# Editing a nanobody against archease

The target was archease from Thermoprotei: MDTGTMGRIVEVEHTADVMYIVEAQSLEKLFEYAALGMFRYISPDLSRVSPIIGVELTCRGIDLENLLYRWLEDLIILHDTRGLVFSRFIVKGIYRVEEGGEQSYILKGFAAGERYDPRKHAPGIVVKAVTYSQMAIERVGDLWRVSIVLDI

The starting nanobody, numbered sequentially along its chain, was: EVQLVESGGGVVQPGGSLRLSCAASGFTFSSYRMYWYRQAAGIERELIAAIGIDGYSYYVDSVKGRFTISRDNSENTMYLQMNSLRAEDTGLYYCARLAGDGRHYGPPGAMIWGQGTLVTVSS

Co-folded model of the target and the binder:
């Protein structure tokens, strides 16, 4: 279990897929730890990934779960298409917006890492997709919690 | 065997439209994010759009507002609607799927490619 001052990641064994649980003191930290947890499957030792290439991200979702899905999917797309492995994630803010009486959310974020190098980076698993399976962001005491299932 | 077959390319005037198709076979199409890339002469293939398993669409800035990616899982087919075409859009268009699966390691960015379909925006 990797616990920072504001969040943690708990790996949960799941047949045919991988599942992990994220808890954090804020939604921003929850989303950061969700990304970190996913990338630990992609490359198990992120201490070997230097955060030297930065990417700004803006995501929009119709609810918080959709926003989390889009945040993680955009990161997978960058990994798959640009060969980047990320080790640092910052969610600068999650903003609720109303347009025409309907609510949505905007995330402004940042990810940093480097190009995958098999001589430097530990090999992990291929993540085909983030799924909505069992994804529910909820308050548990003083913490936010979410379960994330990755299709591998 | 995984196969991806592009079609719908052709010659079109600037400002015109084309719709590309990618027919997929040999895998569970609905379980994969799918990609469109293009390759102009003398440069590397570049990502232009992606579509997720739930229909989430991702576009690079140069095509936002002009191109629309979609999928029909019942037909195992992905589409790219290209509007307001420009000379810069000329190139060979490929559909792609991530090459690796599950608990087998693969290099990041490794793809299974179609043969491509040529789009020429003439003028």
């Amino acid at each position: 279990m990797d616990t920072g001052t504001m969040g943690r990641i708990v790996e949960v064994e799941h047949t045919a897929d991988v599942m992990y649980i994220v808890e954090a003191q804020s939604l921003e930290k929850l989303f950061e730890y969700a990304a970190l947890g996913m990338f630990r499957y992609i490359s198990p030792d992120l201490s070997r990934v230097s955060p030297i290439i930065g990417v700004e991200l803006t995501c929009r979702g119709i609810d918080l779960e959709n926003l989390l899905y889009r945040w993680l999917e955009d990161l997978i797309i960058l990994h798959d298409t640009r060969g980047l492995v990320f080790s640092r994630f910052i969610v600068k803010g999650i903003y609720r917006v109303e347009e025409g009486g309907e609510q949505s959310y905007i995330l402004k974020g940042f990810a940093a890492g480097e190009r995958y190098d098999p001589r430097k980076h530990a090999p992990g698993i291929v993540v085909k997709a983030v799924t909505y399976s069992q994804m529910a962001i909820e308050r548990v005491g003083d913490l936010w919690r979410v379960s994330i299932v990755l299709d591998i | 065997e995984v196969q991806l077959v592009e079609s719908g390319g052709g010659v079109v005037q600037p400002g015109g439209s084309l719709r590309l198709s990618c027919a997929a076979s040999g895998f569970t199409f609905s379980s994969y994010r799918m990609y469109w890339y293009r390759q102009a002469a003398g440069i590397e293939r570049e990502l232009i759009a992606a579509i997720g398993i739930d229909g989430y669409s991702y576009y690079v800035d140069s095509v936002k507002g002009r191109f629309t990616i979609s999928r029909d899982n019942s037909e195992n087919t992905m589409y790219l609607q290209m509007n307001s075409l420009r000379a810069e859009d000329t190139g060979l268009y490929y559909c792609a799927r991530l090459a690796g699966d599950g608990r087998h390691y693969g290099p990041p960015g490794a793809m299974i490619w179609g043969q491509g379909t040529l789009v020429t925006v003439s003028s």

All structures and outcomes described here are a model's predictions and were not verified by experiment.

## Round 1: R103D

Should R103D be adopted, the model predicted, the target would be held about equally tightly. In the binder's CDR3, R103 had rested against target I152, whereas the shorter aspartate only grazed target G124 and V126. Neither that contact nor the positive charge seemed essential. The starting design remained the incumbent.

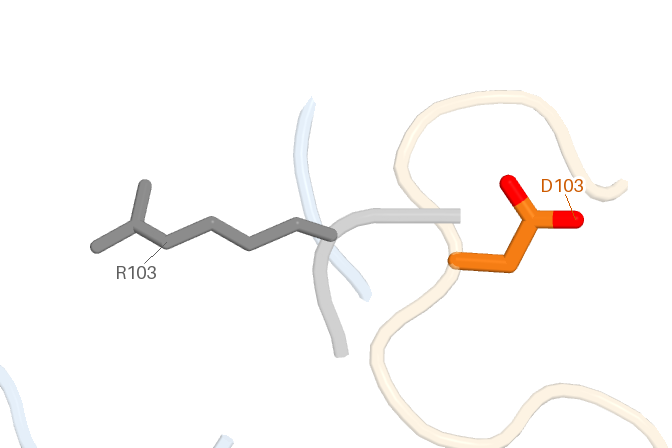
R103D, with the old binder laid onto the new pose, the old side chain gray and the new one orange; target residues, blue in close-ups, are too distant to appear. Here and below, any dashes link polar atoms that lie close in one sampled model; some don't hold up in repeat predictions, and the text doesn't count them.

## Round 2: G100E

For G100E, the model expected binding to rise. This CDR3 glycine had brushed target V126, and the glutamate found no lasting partner, so direct contacts did not explain the gain. Replacing a flexible glycine may have steadied the loop. G100E was carried forward.

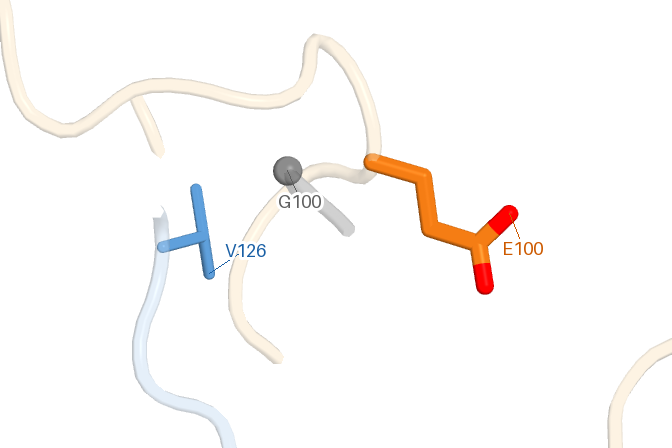
G100E beside target V126.

## Round 3: G52S/Y105I

Given G52S/Y105I, the binder was predicted to bind the target better. In CDR2, serine kept glycine's glancing contact with target Y69 and added another with E73. In CDR3, isoleucine gave up tyrosine's packing against target P123.

Elsewhere, binder Y35 settled against target D80, binder D101 formed a salt bridge with target K128, and binder H104 made a backbone-to-backbone hydrogen bond with target G124. CDR3 may have become better seated, though neither edit could be credited alone. Both entered the incumbent.

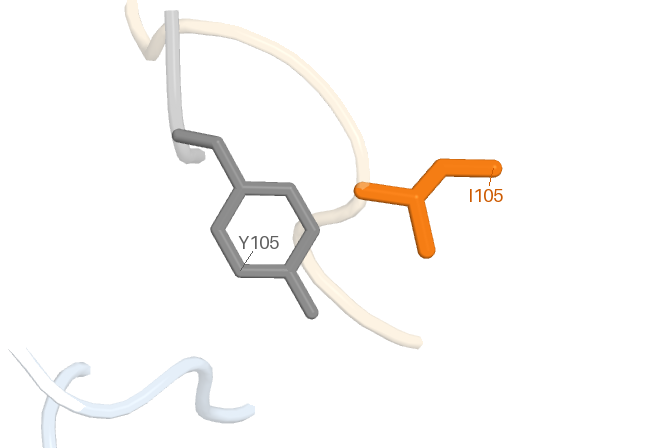
Y105I, with the old binder laid onto the new pose and no target residue near enough to draw.

## Round 4: Y58F

With Y58F made, predicted binding was comparable to the incumbent's. Either ring at this CDR2 position lay against target D74 and I77, suggesting that the hydroxyl contributed little. Binder M111 lost its contact with target T81. The edit was not kept.

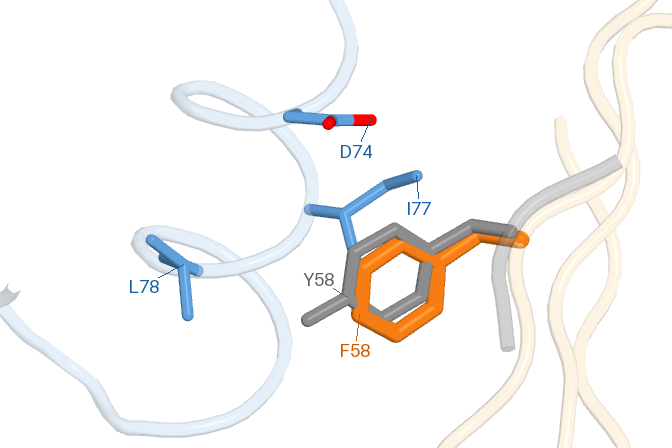
Y58F with target D74, I77 and L78.

## Round 5: E100Y

E100Y in the binder was expected to leave affinity essentially intact. Tyrosine, like glutamate, only skimmed target V126, consistent with the idea that losing glycine had mattered more than gaining a charge. The contacts acquired by binder Y35, D101 and H104 in round 3 disappeared without evident cost, casting doubt on their part in that gain. The incumbent stood.

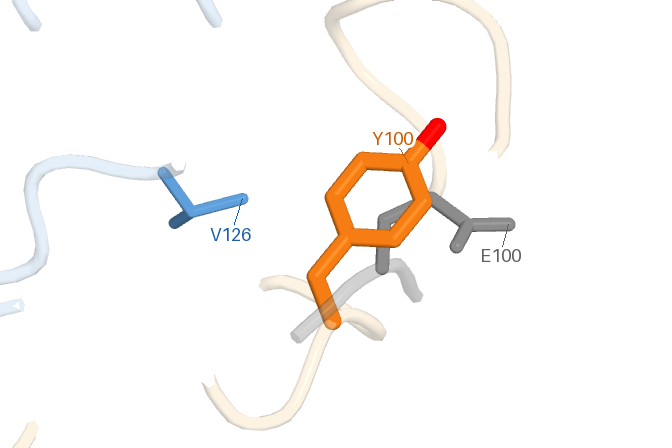
E100Y beside target V126.

## Round 6: D54E/S57A

Should D54E/S57A be adopted, the target was expected to be held about as tightly as before. In CDR2, the longer glutamate lost aspartate's hydrogen bond to target Y69 but lay against both Y69 and Y132. Alanine just reached target R70, whereas serine had lacked a stable contact.

Binder Y56 exchanged its packing on target E73 and hydrogen bond to D74 for contacts with N66, and binder E100 paired with target K128. Gains and losses may have cancelled, and neither edit was retained.

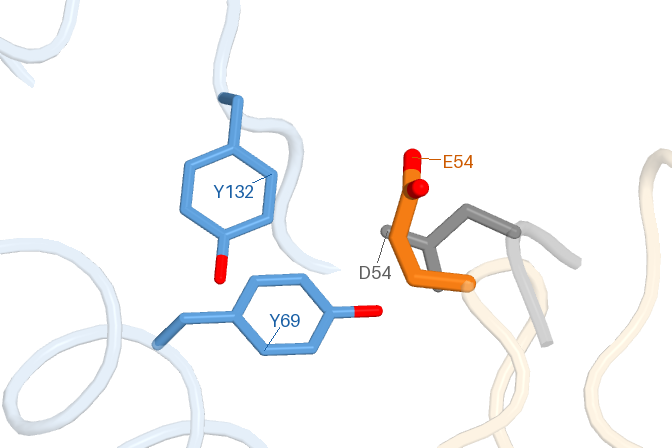
D54E with target Y69 and Y132.

## Round 7: D101Q

For D101Q, the model expected binding to hold. The neutral amide in CDR3 gave up the salt bridge to target K128 and only brushed target E13. That bridge appeared dispensable, perhaps because surface charges are nearly as well satisfied by water. The incumbent was unchanged.

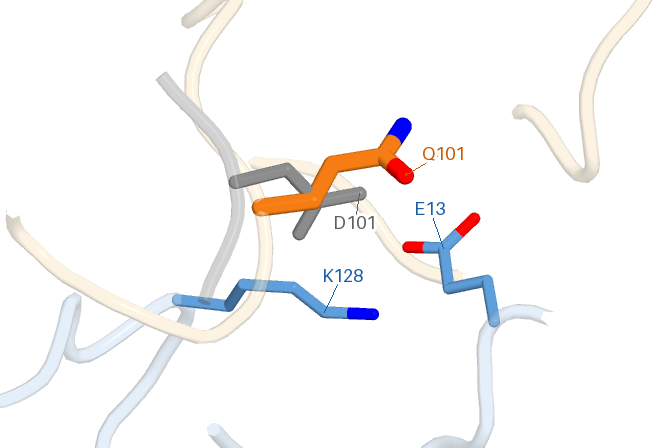
D101Q with target E13 and K128.

## Round 8: S31V/Y32R/R33K

Given S31V/Y32R/R33K, the binder was predicted to bind far worse. The model could not place this CDR1 variant reliably, leaving only the old contacts as evidence. Binder S31 had grazed target K128, and binder Y32 had leaned on it. Binder R33 had formed salt bridges with target E73 and D80, lain across I76 and I77, and hydrogen-bonded to the backbone of K128.

Lysine keeps arginine's charge but lacks its broad array of hydrogen-bond donors, and an arginine at binder position 32 might repel target K128. No single edit could be blamed, and all were discarded.

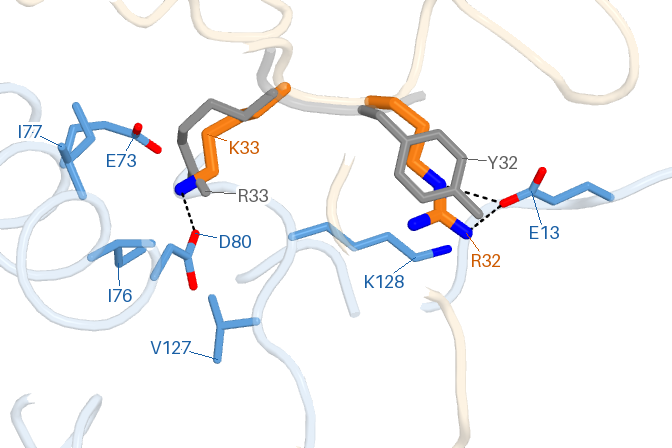
R33K and Y32R among target residues including E73, I76, I77, D80 and K128.

## Round 9: I53V/Y56E/E100Y

With I53V/Y56E/E100Y made, computed binding was comparable. Valine preserved isoleucine's contact with target A129, and binder Y100 rested on target V126. In CDR2, glutamate 56 lost tyrosine's contacts with target E73 and D74 but gained a salt bridge to R70 and a hydrogen bond to N66.

The backbone of binder S57 also bonded to target R70, while binder D101 lost its bridge to target K128. These exchanges brought no net advantage, and the incumbent stayed.

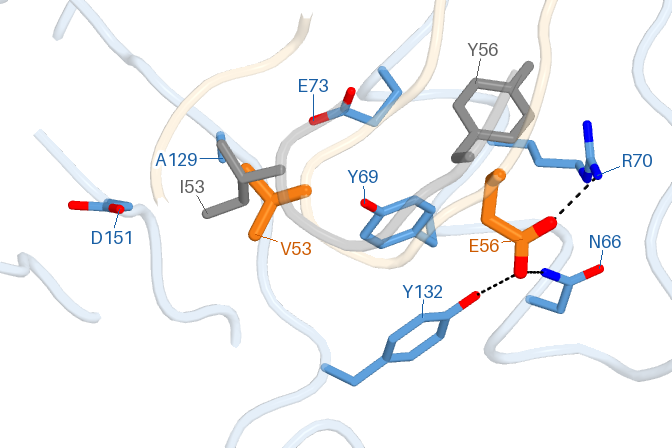
Y56E and I53V with target residues including N66, Y69, R70 and A129.

## Round 10: E100Y/P108G

E100Y/P108G in the binder was expected to lower affinity. The tyrosine lay against target V126 and K128. Proline, further along CDR3, had nestled against target H79, G83 and Y116, whereas glycine scarcely reached H79 and G83. Among other losses was the backbone hydrogen bond between binder G102 and target V126.

Since E100Y alone had been neutral, a loop loosened by glycine was a plausible cause, at least in this combination. The pair was rejected.

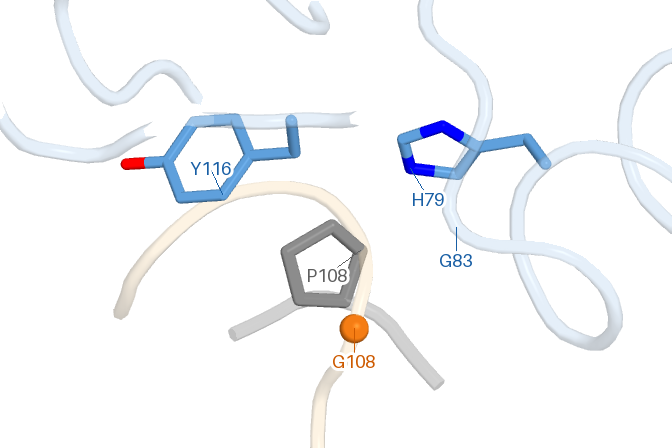
P108G with target H79, G83 and Y116.

## Round 11: A50F/D54L

Should A50F/D54L be adopted, the model predicted, the target would be held far more weakly. No dependable complex emerged. In CDR2, the small A50 had fitted against target I77, where phenylalanine may have lacked room, and leucine could not replace aspartate's hydrogen bond to target Y69. Losing that bond had been tolerated in round 6, so crowding or the loss of a charged side chain seemed likelier causes. Both edits were dropped.

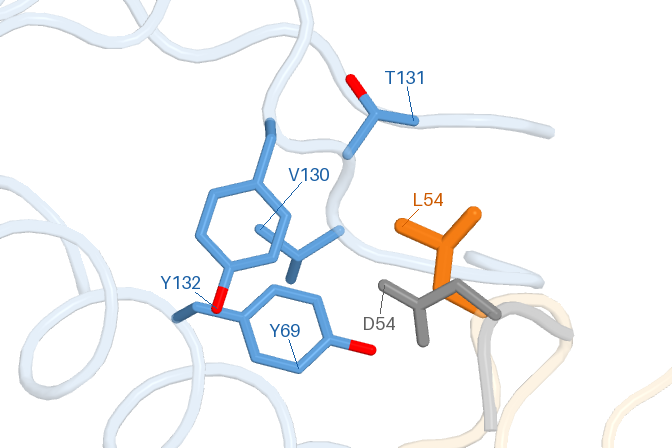
D54L, laid onto the earlier design's pose, with target Y69, V130, T131 and Y132.

## Round 12: Y35N

For Y35N, the model expected binding to fall sharply. This CDR1 tyrosine had pressed against target I77, D80 and T81 while hydrogen-bonding to D80. The variant's placement was uncertain, but asparagine was probably too short to supply either the ring's packing or the hydroxyl's reach. Here the loss could be assigned to a single edit, and the incumbent kept Y35.

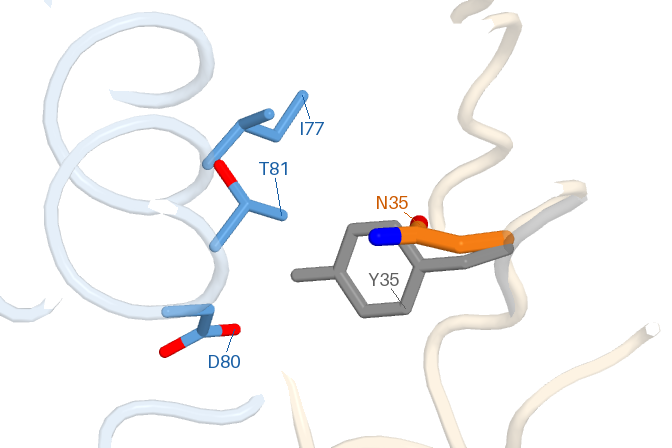
Y35N, laid onto the earlier design's pose, with target I77, D80 and T81.

## Round 13: Y32Q/S52R

Given Y32Q/S52R, the binder was predicted to bind much worse. The model found no convincing arrangement for the complex. Glutamine removed the CDR1 ring that had leaned on target K128, while arginine may have overfilled the space serine occupied near target Y69 and E73. The effects could not be separated, and neither edit was kept.

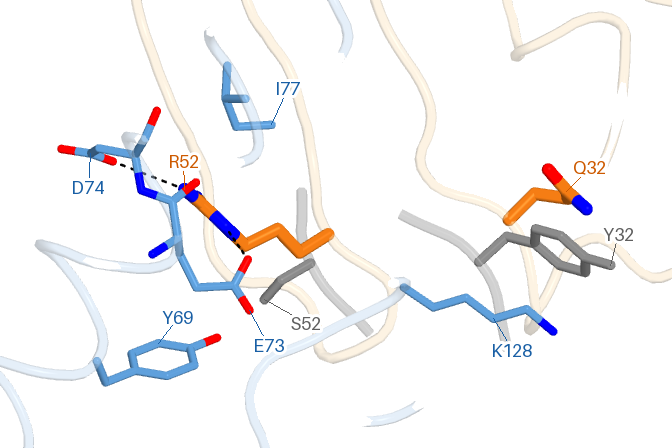
S52R and Y32Q with target Y69, E73, D74, I77 and K128.

## Round 14: L98H

With L98H made, modelled binding was about the same. The CDR3 leucine had sat against target D80 and V126, which the more polar histidine touched only lightly. Close packing here apparently added little. The incumbent retained leucine.

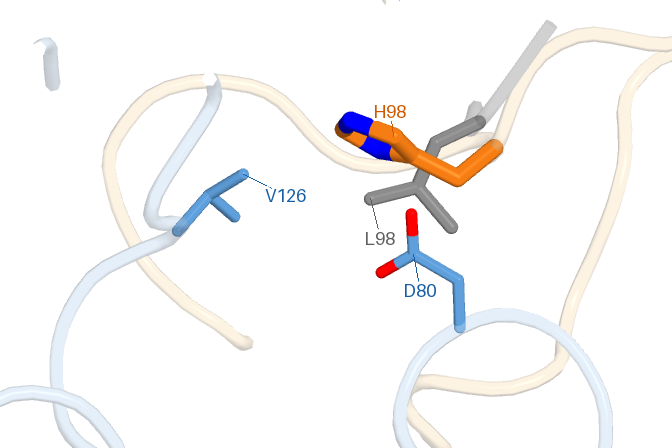
L98H with target D80 and V126.

## Round 15: D54E/Y56E/Y58F

D54E/Y56E/Y58F in the binder was expected to raise affinity. In CDR2, E54 traded a hydrogen bond to target Y69 for packing that extended to Y132. Binder E56 gave up tyrosine's bond to target D74, formed a salt bridge with R70 and hydrogen-bonded to N66 and Y132. Binder F58 kept its contacts with target D74 and I77 and spread onto R70 and E73. In addition, the backbone of binder S57 bonded to target R70, and binder H104 met target I42.

Each edit had already appeared in a neutral round, so they may have cooperated, with glutamate engaging target R70 as the ring settled along the helix. This variant became the incumbent.

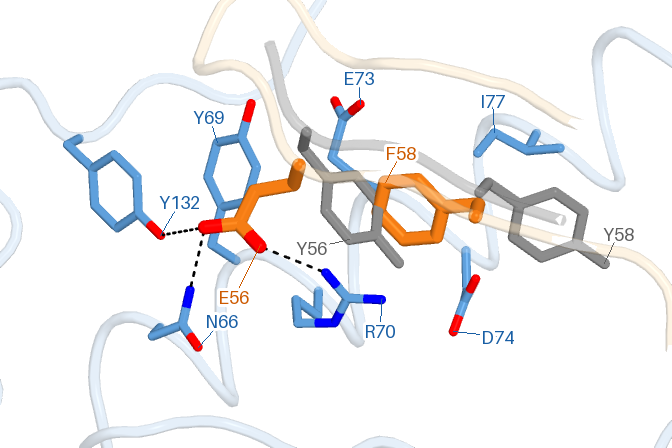
Y56E and Y58F with target N66, Y69, R70, E73, D74, I77 and Y132.

## Round 16: P108G

Should P108G be adopted, the target was expected to be held about equally tightly. In this incumbent, proline rested only on target Y116. Glycine made no persistent contact, and binder H104 lost its packing against target I42 and G124. The contrast with round 10 suggested that proline's value depended on the surrounding sequence. The edit was not carried forward.

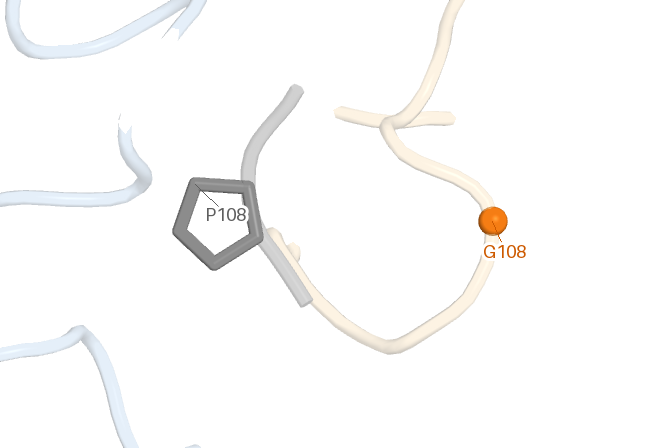
P108G, with the old binder laid onto the new pose and no target residue near enough to draw.

## The final design

The best design came from round 15: EVQLVESGGGVVQPGGSLRLSCAASGFTFSSYRMYWYRQAAGIERELIAAISIEGESFYVDSVKGRFTISRDNSENTMYLQMNSLRAEDTGLYYCARLAEDGRHIGPPGAMIWGQGTLVTVSS

It carried G52S/D54E/Y56E/Y58F/G100E/Y105I and was predicted to bind far better than the starting nanobody, with a confidently modelled interface.

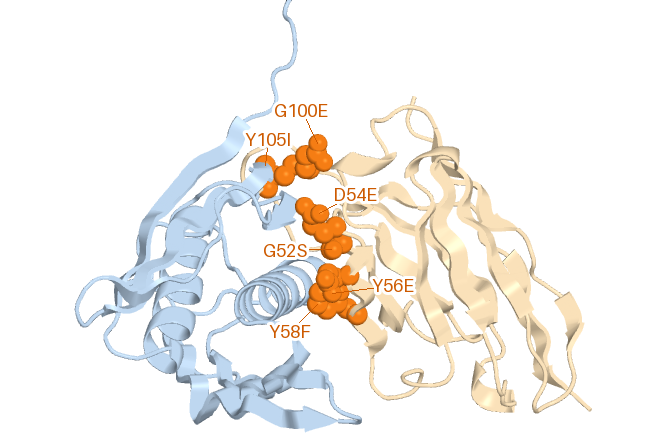
The final complex, with the target pale blue, the binder pale orange and side chains that differ from the start as orange spheres.

## What this target wants from a binder

The predictions favored a preserved core facing the target's helical stretch from E73 to T81. Binder R33 paired with its acidic residues, Y35 supplied a ring and a hydrogen bond to target D80, and the small binder A50 fitted against target I77. Of these, only Y35 was tested alone.

In CDR2, they favored glutamates at 54 and 56, facing target N66, Y69, R70 and Y132, together with phenylalanine at binder position 58. Serine at 52 helped as a pair with isoleucine at 105. CDR3 was more permissive, tolerating edits at 98, 101 and 103. Binder E100 formed a salt bridge with target K128 in the final complex, although tyrosine had served about as well earlier.

The predictions argued against shortening binder Y35 to asparagine. Less directly, because the edits came in groups, they also discouraged replacing binder Y32 or R33, placing bulky side chains at 50 or 52, and combining glycine at 108 with tyrosine at 100.